Substitutions in an antibody Fv against a Microvirga DUF6894 domain-containing protein

Target sequence: MPRYFFDTYDGERFFPDEEGQELEDTEAAKREAERALSDMARDGLPDGDQRSFIVSVRAEAGQVVLRAALSLVVEYPSRAQD

Starting Fv, numbered sequentially along each chain: VH: QVQLKQSDAELVKPGASVKISCKASGYDIIWAIIHWVKQKPEQGLDWIGYIYMFSDVTKYNEKFKDKVTLTADKSSSTASMHLNSLTSEDSAVYFCKRDLDNEYYWGQGTTLTVSS VL: DILMTQSHKFMSTSVGDRVSITCKASQDISNYLAWYQQKPGRSPKVLIYSANKRHTGVPDRFTGSGSGTDFTLTISNVQSEDLTDYFCQQYNSLPVTFGVGTKLELK

In silico complex, binder last:
Amino acid sequence: MPRYFFDTYDGERFFPDEEGQELEDTEAAKREAERALSDMARDGLPDGDQRSFIVSVRAEAGQVVLRAALSLVVEYPSRAQD
Amino acid sequence: QVQLKQSDAELVKPGASVKISCKASGYDIIWAIIHWVKQKPEQGLDWIGYIYMFSDVTKYNEKFKDKVTLTADKSSSTASMHLNSLTSEDSAVYFCKRDLDNEYYWGQGTTLTVSS
Amino acid sequence: DILMTQSHKFMSTSVGDRVSITCKASQDISNYLAWYQQKPGRSPKVLIYSANKRHTGVPDRFTGSGSGTDFTLTISNVQSEDLTDYFCQQYNSLPVTFGVGTKLELK
């Protein structure tokens, strides 16, 4: 099975994945990326009104094959008037 | 290959405002987090904050929160830093930089001189 | 804020020598440390990330070591183009903070 590496940004730090994970295909890697985003959000939120989480998935040769992001943005419409 | 090009040096008067821009070239710029850094001669580097180009999410160093506003324009691949109420303490070289996928690109720097 | 201390603002060396530049963090930053080179009038250039990993295209005479609070950049076989400024940066937590730099000069 191909090996994929899941580099993550949790809104403060970049965490390169040095071990990787063997998965059947890019669709399986995409699902793992989505799971990683969910886990980071659960661990990192709440954290104010803005936060982003990013996953870059690399193949074994080093090329990025997909990226996914989850962002929180909170708006206070009455404050925007000031 | 990713390159970051910053706007030209600025000479401005105290009390004015200025916009420093950082234009990126490369296909994955919308996934970039663009950091801004201030460098004064002999005083080292201060991190100002970052903006995530995709979502406009920002984080600021508390030291600069009332001085700086970071914006992004995805259609032109340009991040901008707006500095207000300029004083001589704002005279510095300002850099943008990209930290994504273990690649660390810096713009060439923009010299801001605030002089009366 | 995490304070990054480079104890020597200036260090003298000769071409061909081995020199070590140190950086100390005020609290544990694991291996979330980068080293930069900066020539006068130029932007910083990353040499080392994750404390000991060379960035693409950096000559192997540059090595990084350390973890936690104490970090070292070692330059073996110093070349004339290496006689410039070096500083560390922590990215363990916001705000990102930098050492004030060490200038490597000809003895």

Every structure here is computed, and every verdict on binding comes from a prediction about the interface, not a measurement.

Problem 1. The template, meaning the best design so far, is the starting Fv. Which better describes its VL S50V variant: a stronger predicted binder or a weaker one?

Solution. Neither; predicted binding is about equal. In CDR-L2, serine only grazes target P16, while the nonpolar valine rests against it. However, VL K53 loses its salt bridge to target E18, so gains and losses may cancel. The template stands.

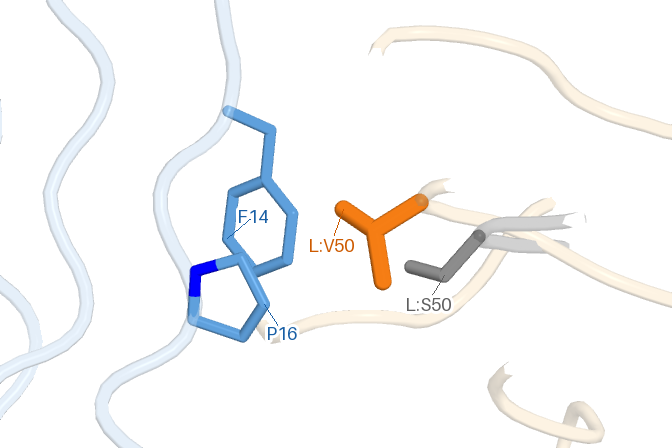
VL S50V beside target F14 and P16, with the old side chain gray, the new one orange and target residues blue. These views use one predicted model apiece and draw its polar contacts as dashes; the discussion ignores those that don't recur across predictions.

Problem 2. Would VL Y32F and VL S93K together change predicted binding?

Solution. Yes, the modelled binding is far stronger, and this variant becomes the template. In CDR-L1, phenylalanine lies against target R13 and F15 as tyrosine did, without a hydroxyl to accommodate. In CDR-L3, serine had no lasting contact, whereas lysine brushes target E12, whose opposite charge may attract it. VH K59 gains a hydrogen bond to the target Q50 backbone, and VL N92 loses one to target R13. Neither substitution can be credited alone.

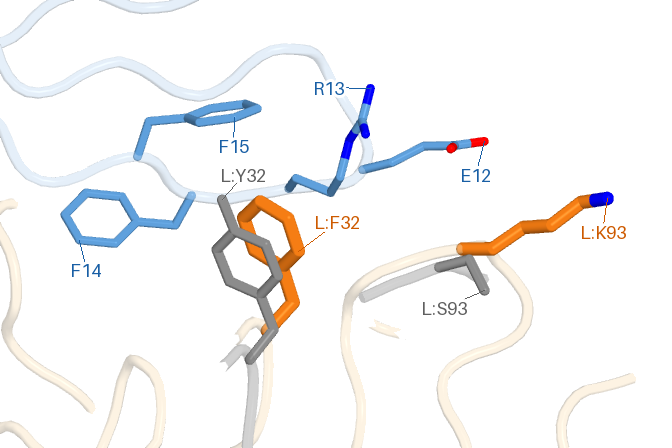
VL Y32F and VL S93K with target E12, R13 and F15.

Problem 3. Is VL N92Y a predicted upgrade over the template?

Solution. No, it is a large predicted downgrade and is dropped. This CDR-L3 asparagine sits at the fringe of target E12 and R13. With tyrosine, the complex cannot be modelled reliably, so its contacts are unknown. The ring may be too bulky here.

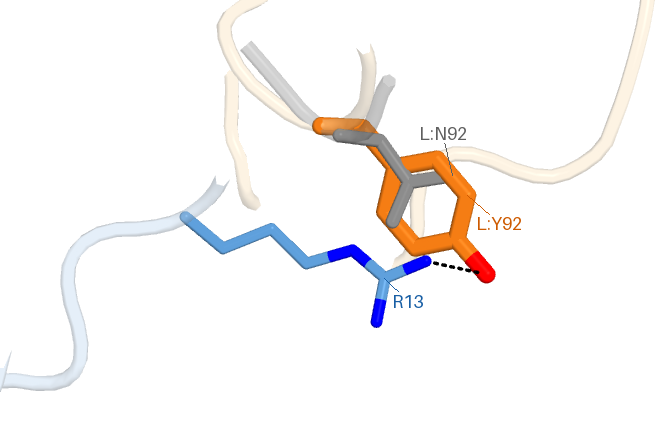
VL N92Y near target R13.

Problem 4. If VH L100H were made, would predicted binding suffer?

Solution. Yes, it is expected to suffer, so leucine stays. In CDR-H3, leucine nestles against target R67, while histidine hardly reaches it. Arginine has a hydrocarbon stem that probably suits leucine better than a polar ring. Added contact between VH D28 and target R67 does not compensate.

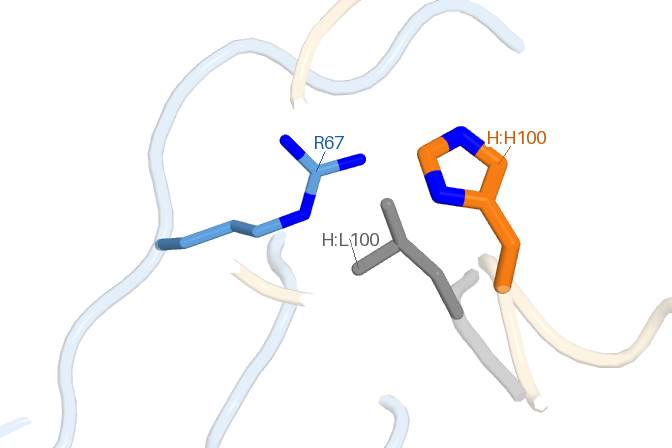
VH L100H beside target R67.

Problem 5. With VH T58Y, does the Fv become less sticky toward the target in the model?

Solution. Yes, it is predicted to be less sticky, and threonine stays. Both the backbone and side chain of this CDR-H2 threonine hydrogen-bond to target Q50. Tyrosine keeps the backbone bond but trades the other for ring contact. A large ring seems a poor replacement for a compact side chain here.

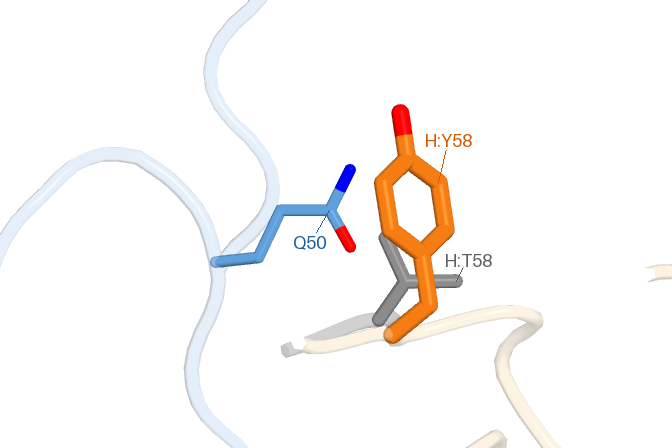
VH T58Y beside target Q50.

Problem 6. Claim: the variant with VH Y50E and VH T58V is a better predicted binder than the template. Agree or disagree?

Solution. Disagree; it is predicted to be about equal and is not adopted. In CDR-H2, glutamate gives up tyrosine's hydrogen bond to the target G11 backbone and finds no stable partner. Valine, shaped like threonine but lacking its hydroxyl, keeps only the backbone bond to target Q50. Meanwhile VH F54 settles against target S52, I54 and A69, perhaps offsetting the losses.

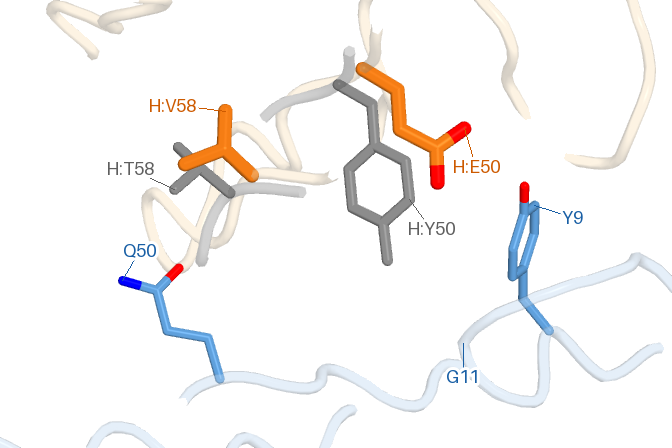
VH Y50E and VH T58V with target Y9, G11 and Q50.

Problem 7. Is VH Y50F better described as a stronger or a weaker predicted binder than the template?

Solution. Neither; the prediction is about level, and tyrosine stays. Without the hydroxyl, the ring loses its hydrogen bond to target G11 and only skims target G11 and E12. VH F54 again moves against the target, while VH S55 loses its bond to target S71. The G11 bond appears dispensable, perhaps because the loop can readjust.

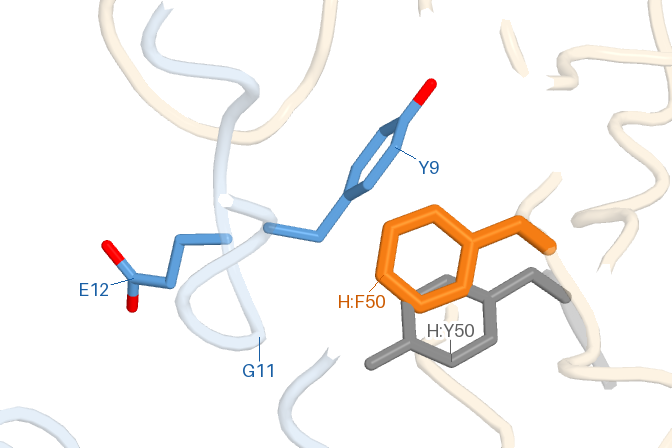
VH Y50F near target Y9, G11 and E12.

Problem 8. Would VH V57I leave the Fv binding any differently in the model?

Solution. Yes, it is predicted to bind more weakly, so valine stays. This CDR-H2 valine fits against target Q50 and R51. The longer isoleucine keeps Q50 but exchanges R51 for target V73, and VH S55 loses its bond to target S71. The extra carbon may shift the loop unfavorably, though that bond also disappears in neutral steps.

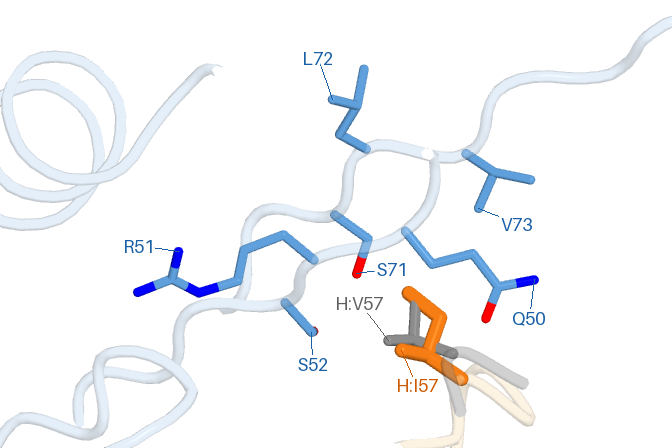
VH V57I among target Q50, R51, S71 and V73.

Problem 9. For predicted binding, is VH K59R an upgrade?

Solution. Yes, it is a predicted upgrade and joins the template. In CDR-H2, lysine forms a salt bridge with target D47 and a hydrogen bond to the target Q50 backbone. Arginine keeps the bridge, lacks that bond in this model and approaches the like-charged target R51. VL L94 gains a backbone hydrogen bond to target E12. Arginine's broad, flat tip may pair better with aspartate, but the contacts alone do not settle it.

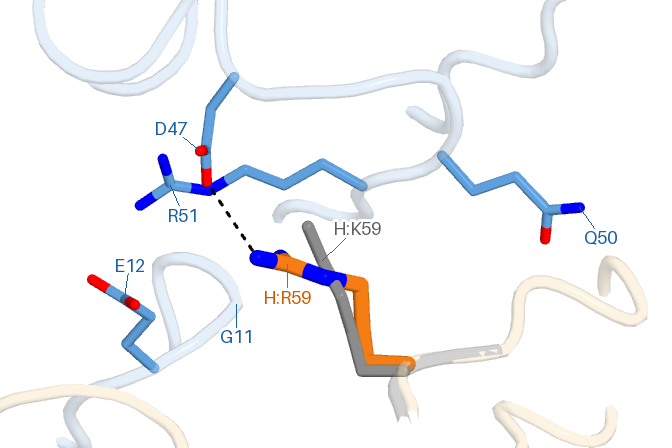
VH K59R with target D47, Q50 and R51.

Problem 10. If VL F32Y and VL K53N were made together, would modelled binding suffer?

Solution. Yes, predicted binding falls sharply, and both are discarded. The restored tyrosine still lies against target R13 and F15, and VL N92 regains hydrogen bonding to R13. In CDR-L2, the short, neutral asparagine loses lysine's salt bridge and all steady contact with target E18. Either substitution could be responsible, though the bridge alone seems an unlikely explanation, since step 1 loses it with no net cost.

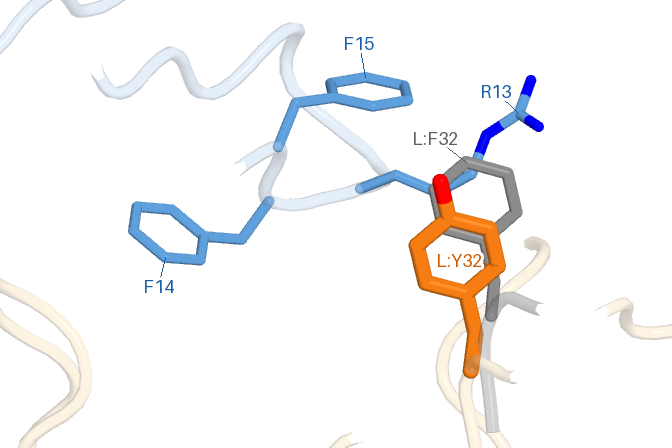
VL F32Y with target R13, F14 and F15.

Problem 11. Does VH Y50R make the Fv less sticky, according to the prediction?

Solution. Yes, it is modelled as less sticky and is set aside. Arginine preserves the hydrogen bond to the target G11 backbone but loses the contact that tyrosine now makes with target Y9. Since earlier templates tolerate phenylalanine and, alongside VH T58V, glutamate, the trouble may be the positive charge rather than the missing ring.

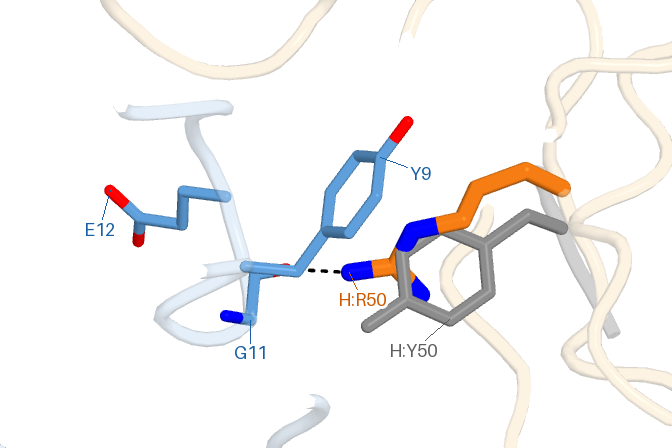
VH Y50R near target Y9, G11 and E12.

Problem 12. Claim: VH W31Q improves predicted binding. Agree or disagree?

Solution. Disagree; predicted binding is far worse, and tryptophan stays. In CDR-H1, its broad ring covers target R67 and A68. The glutamine variant yields no trustworthy placement on the target. A smaller, polar side chain probably cannot replace that flat surface against the strand.

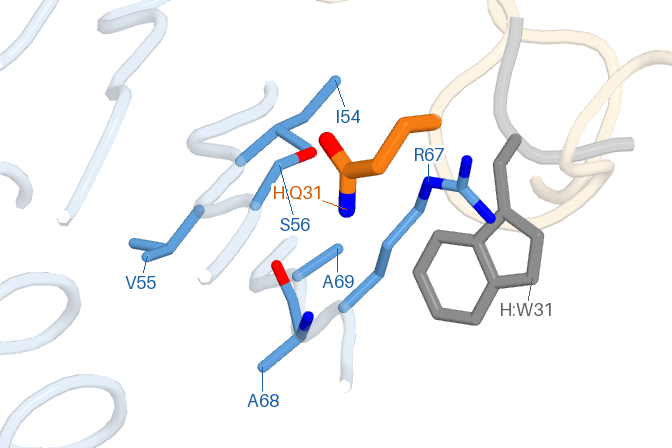
VH W31Q, laid onto the template's pose, with target R67, A68 and A69.

Problem 13. Which describes the VH Y52F variant: stronger or weaker than the template in predicted binding?

Solution. It is a stronger predicted binder and becomes the template. Both rings at this CDR-H2 position sit against target S52, I54 and A69, and VH V57 now also reaches target S52. Tyrosine's hydroxyl has no hydrogen-bond partner on the target, so removing it plausibly makes this largely nonpolar patch easier to bury.

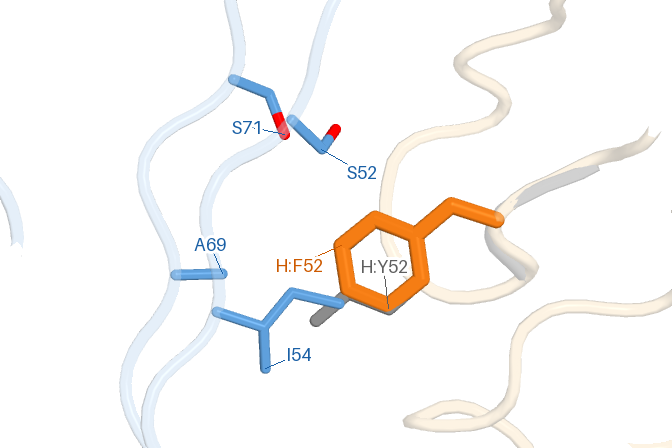
VH Y52F against target S52, I54 and A69.

Problem 14. Would VH I33Y make any difference to predicted binding?

Solution. Yes, it is expected to weaken binding, so isoleucine stays. In CDR-H1, tyrosine retains isoleucine's contacts with target Y9 and I54 and adds a hydrogen bond to the target S52 backbone. The VH D101 and VH N102 backbones also bond to target Y9, but VH Y50 loses touch with it. Crowding may outweigh the added bonds.

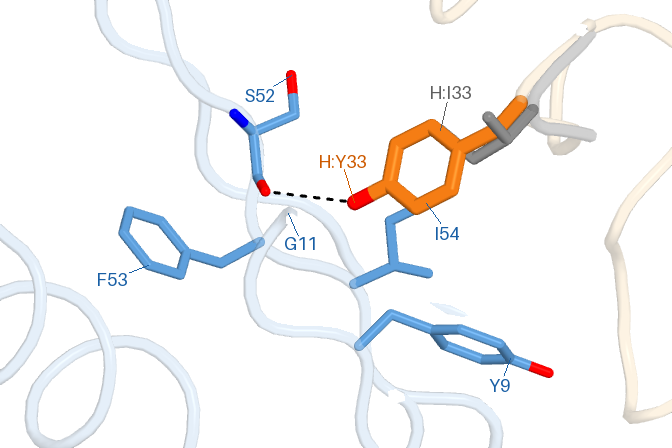
VH I33Y with target Y9, S52 and I54.

Problem 15. Is VL K53H an upgrade in predicted binding?

Solution. No, the model makes it a sideways move, and lysine stays. Histidine replaces the salt bridge to target E18 with a hydrogen bond and close contact, which apparently serve about as well. VH T58 also loses its side-chain bond to target Q50, with no evident net penalty.

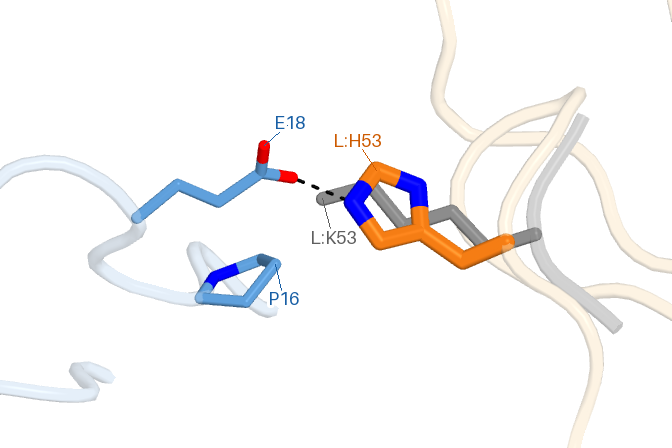
VL K53H near target P16 and E18.

Problem 16. Would predicted binding suffer under VH F52L?

Solution. Yes, it is predicted to suffer, and phenylalanine stays. The ring spans target S52, I54 and A69, whereas leucine reaches only I54. VH F54 picks up target A69, but VH I33 loses target I54. Taken with step 13, this suggests the patch needs a ring's breadth as well as nonpolar character.

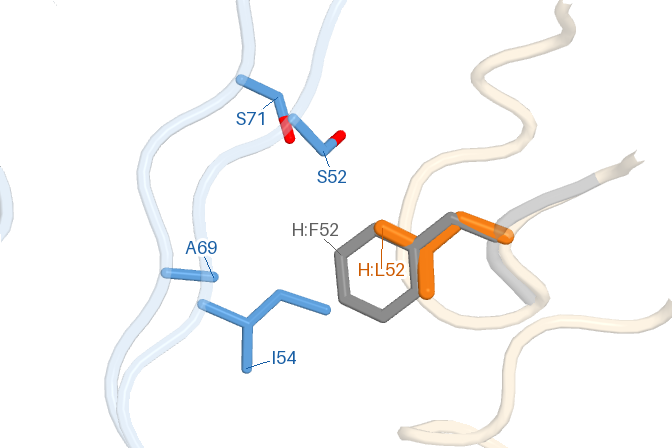
VH F52L with target S52, I54 and A69.

The best design overall is the template from step 13, carrying VH Y52F, VH K59R, VL Y32F and VL S93K. It is predicted to bind far better than the starting Fv, and its interface is modelled with confidence.

Final sequence: VH: QVQLKQSDAELVKPGASVKISCKASGYDIIWAIIHWVKQKPEQGLDWIGYIFMFSDVTRYNEKFKDKVTLTADKSSSTASMHLNSLTSEDSAVYFCKRDLDNEYYWGQGTTLTVSS VL: DILMTQSHKFMSTSVGDRVSITCKASQDISNFLAWYQQKPGRSPKVLIYSANKRHTGVPDRFTGSGSGTDFTLTISNVQSEDLTDYFCQQYNKLPVTFGVGTKLELK

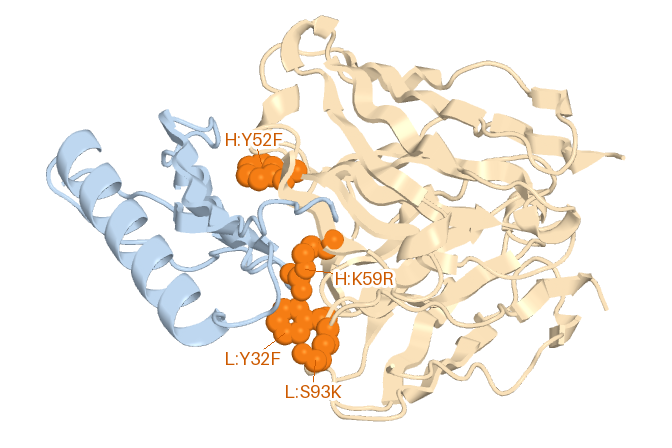
The whole final complex, with the target pale blue, the Fv pale orange and side chains that differ from the start as orange spheres.

The predictions favor well-fitted nonpolar side chains across the target's strands: tryptophan at VH 31 over target R67 to A69, phenylalanine at VH 52 over target S52, I54 and A69, and leucine at VH 100 against target R67. Isoleucine at VH 33 and valine at VH 57 fare better than the larger residues tried, and VH 58 seems to need a compact side chain.

Around this core, the favored design pairs opposite charges: VH D28 and VH D101, both untested, with target R67, and arginine at VH 59 with target D47. Target E18 accepts lysine or histidine at VL 53. Near target E12, R13 and F15, the predictions favor VL F32 and VL K93 as a pair.

They disfavor tyrosine at VH 33, VH 58 and VL 92, arginine at VH 50, polar replacements at VH 31 and VH 100, and reversing VL Y32F together with VL K53N. Extra hydrogen bonds alone do not ensure better predicted binding, and fit appears to matter more.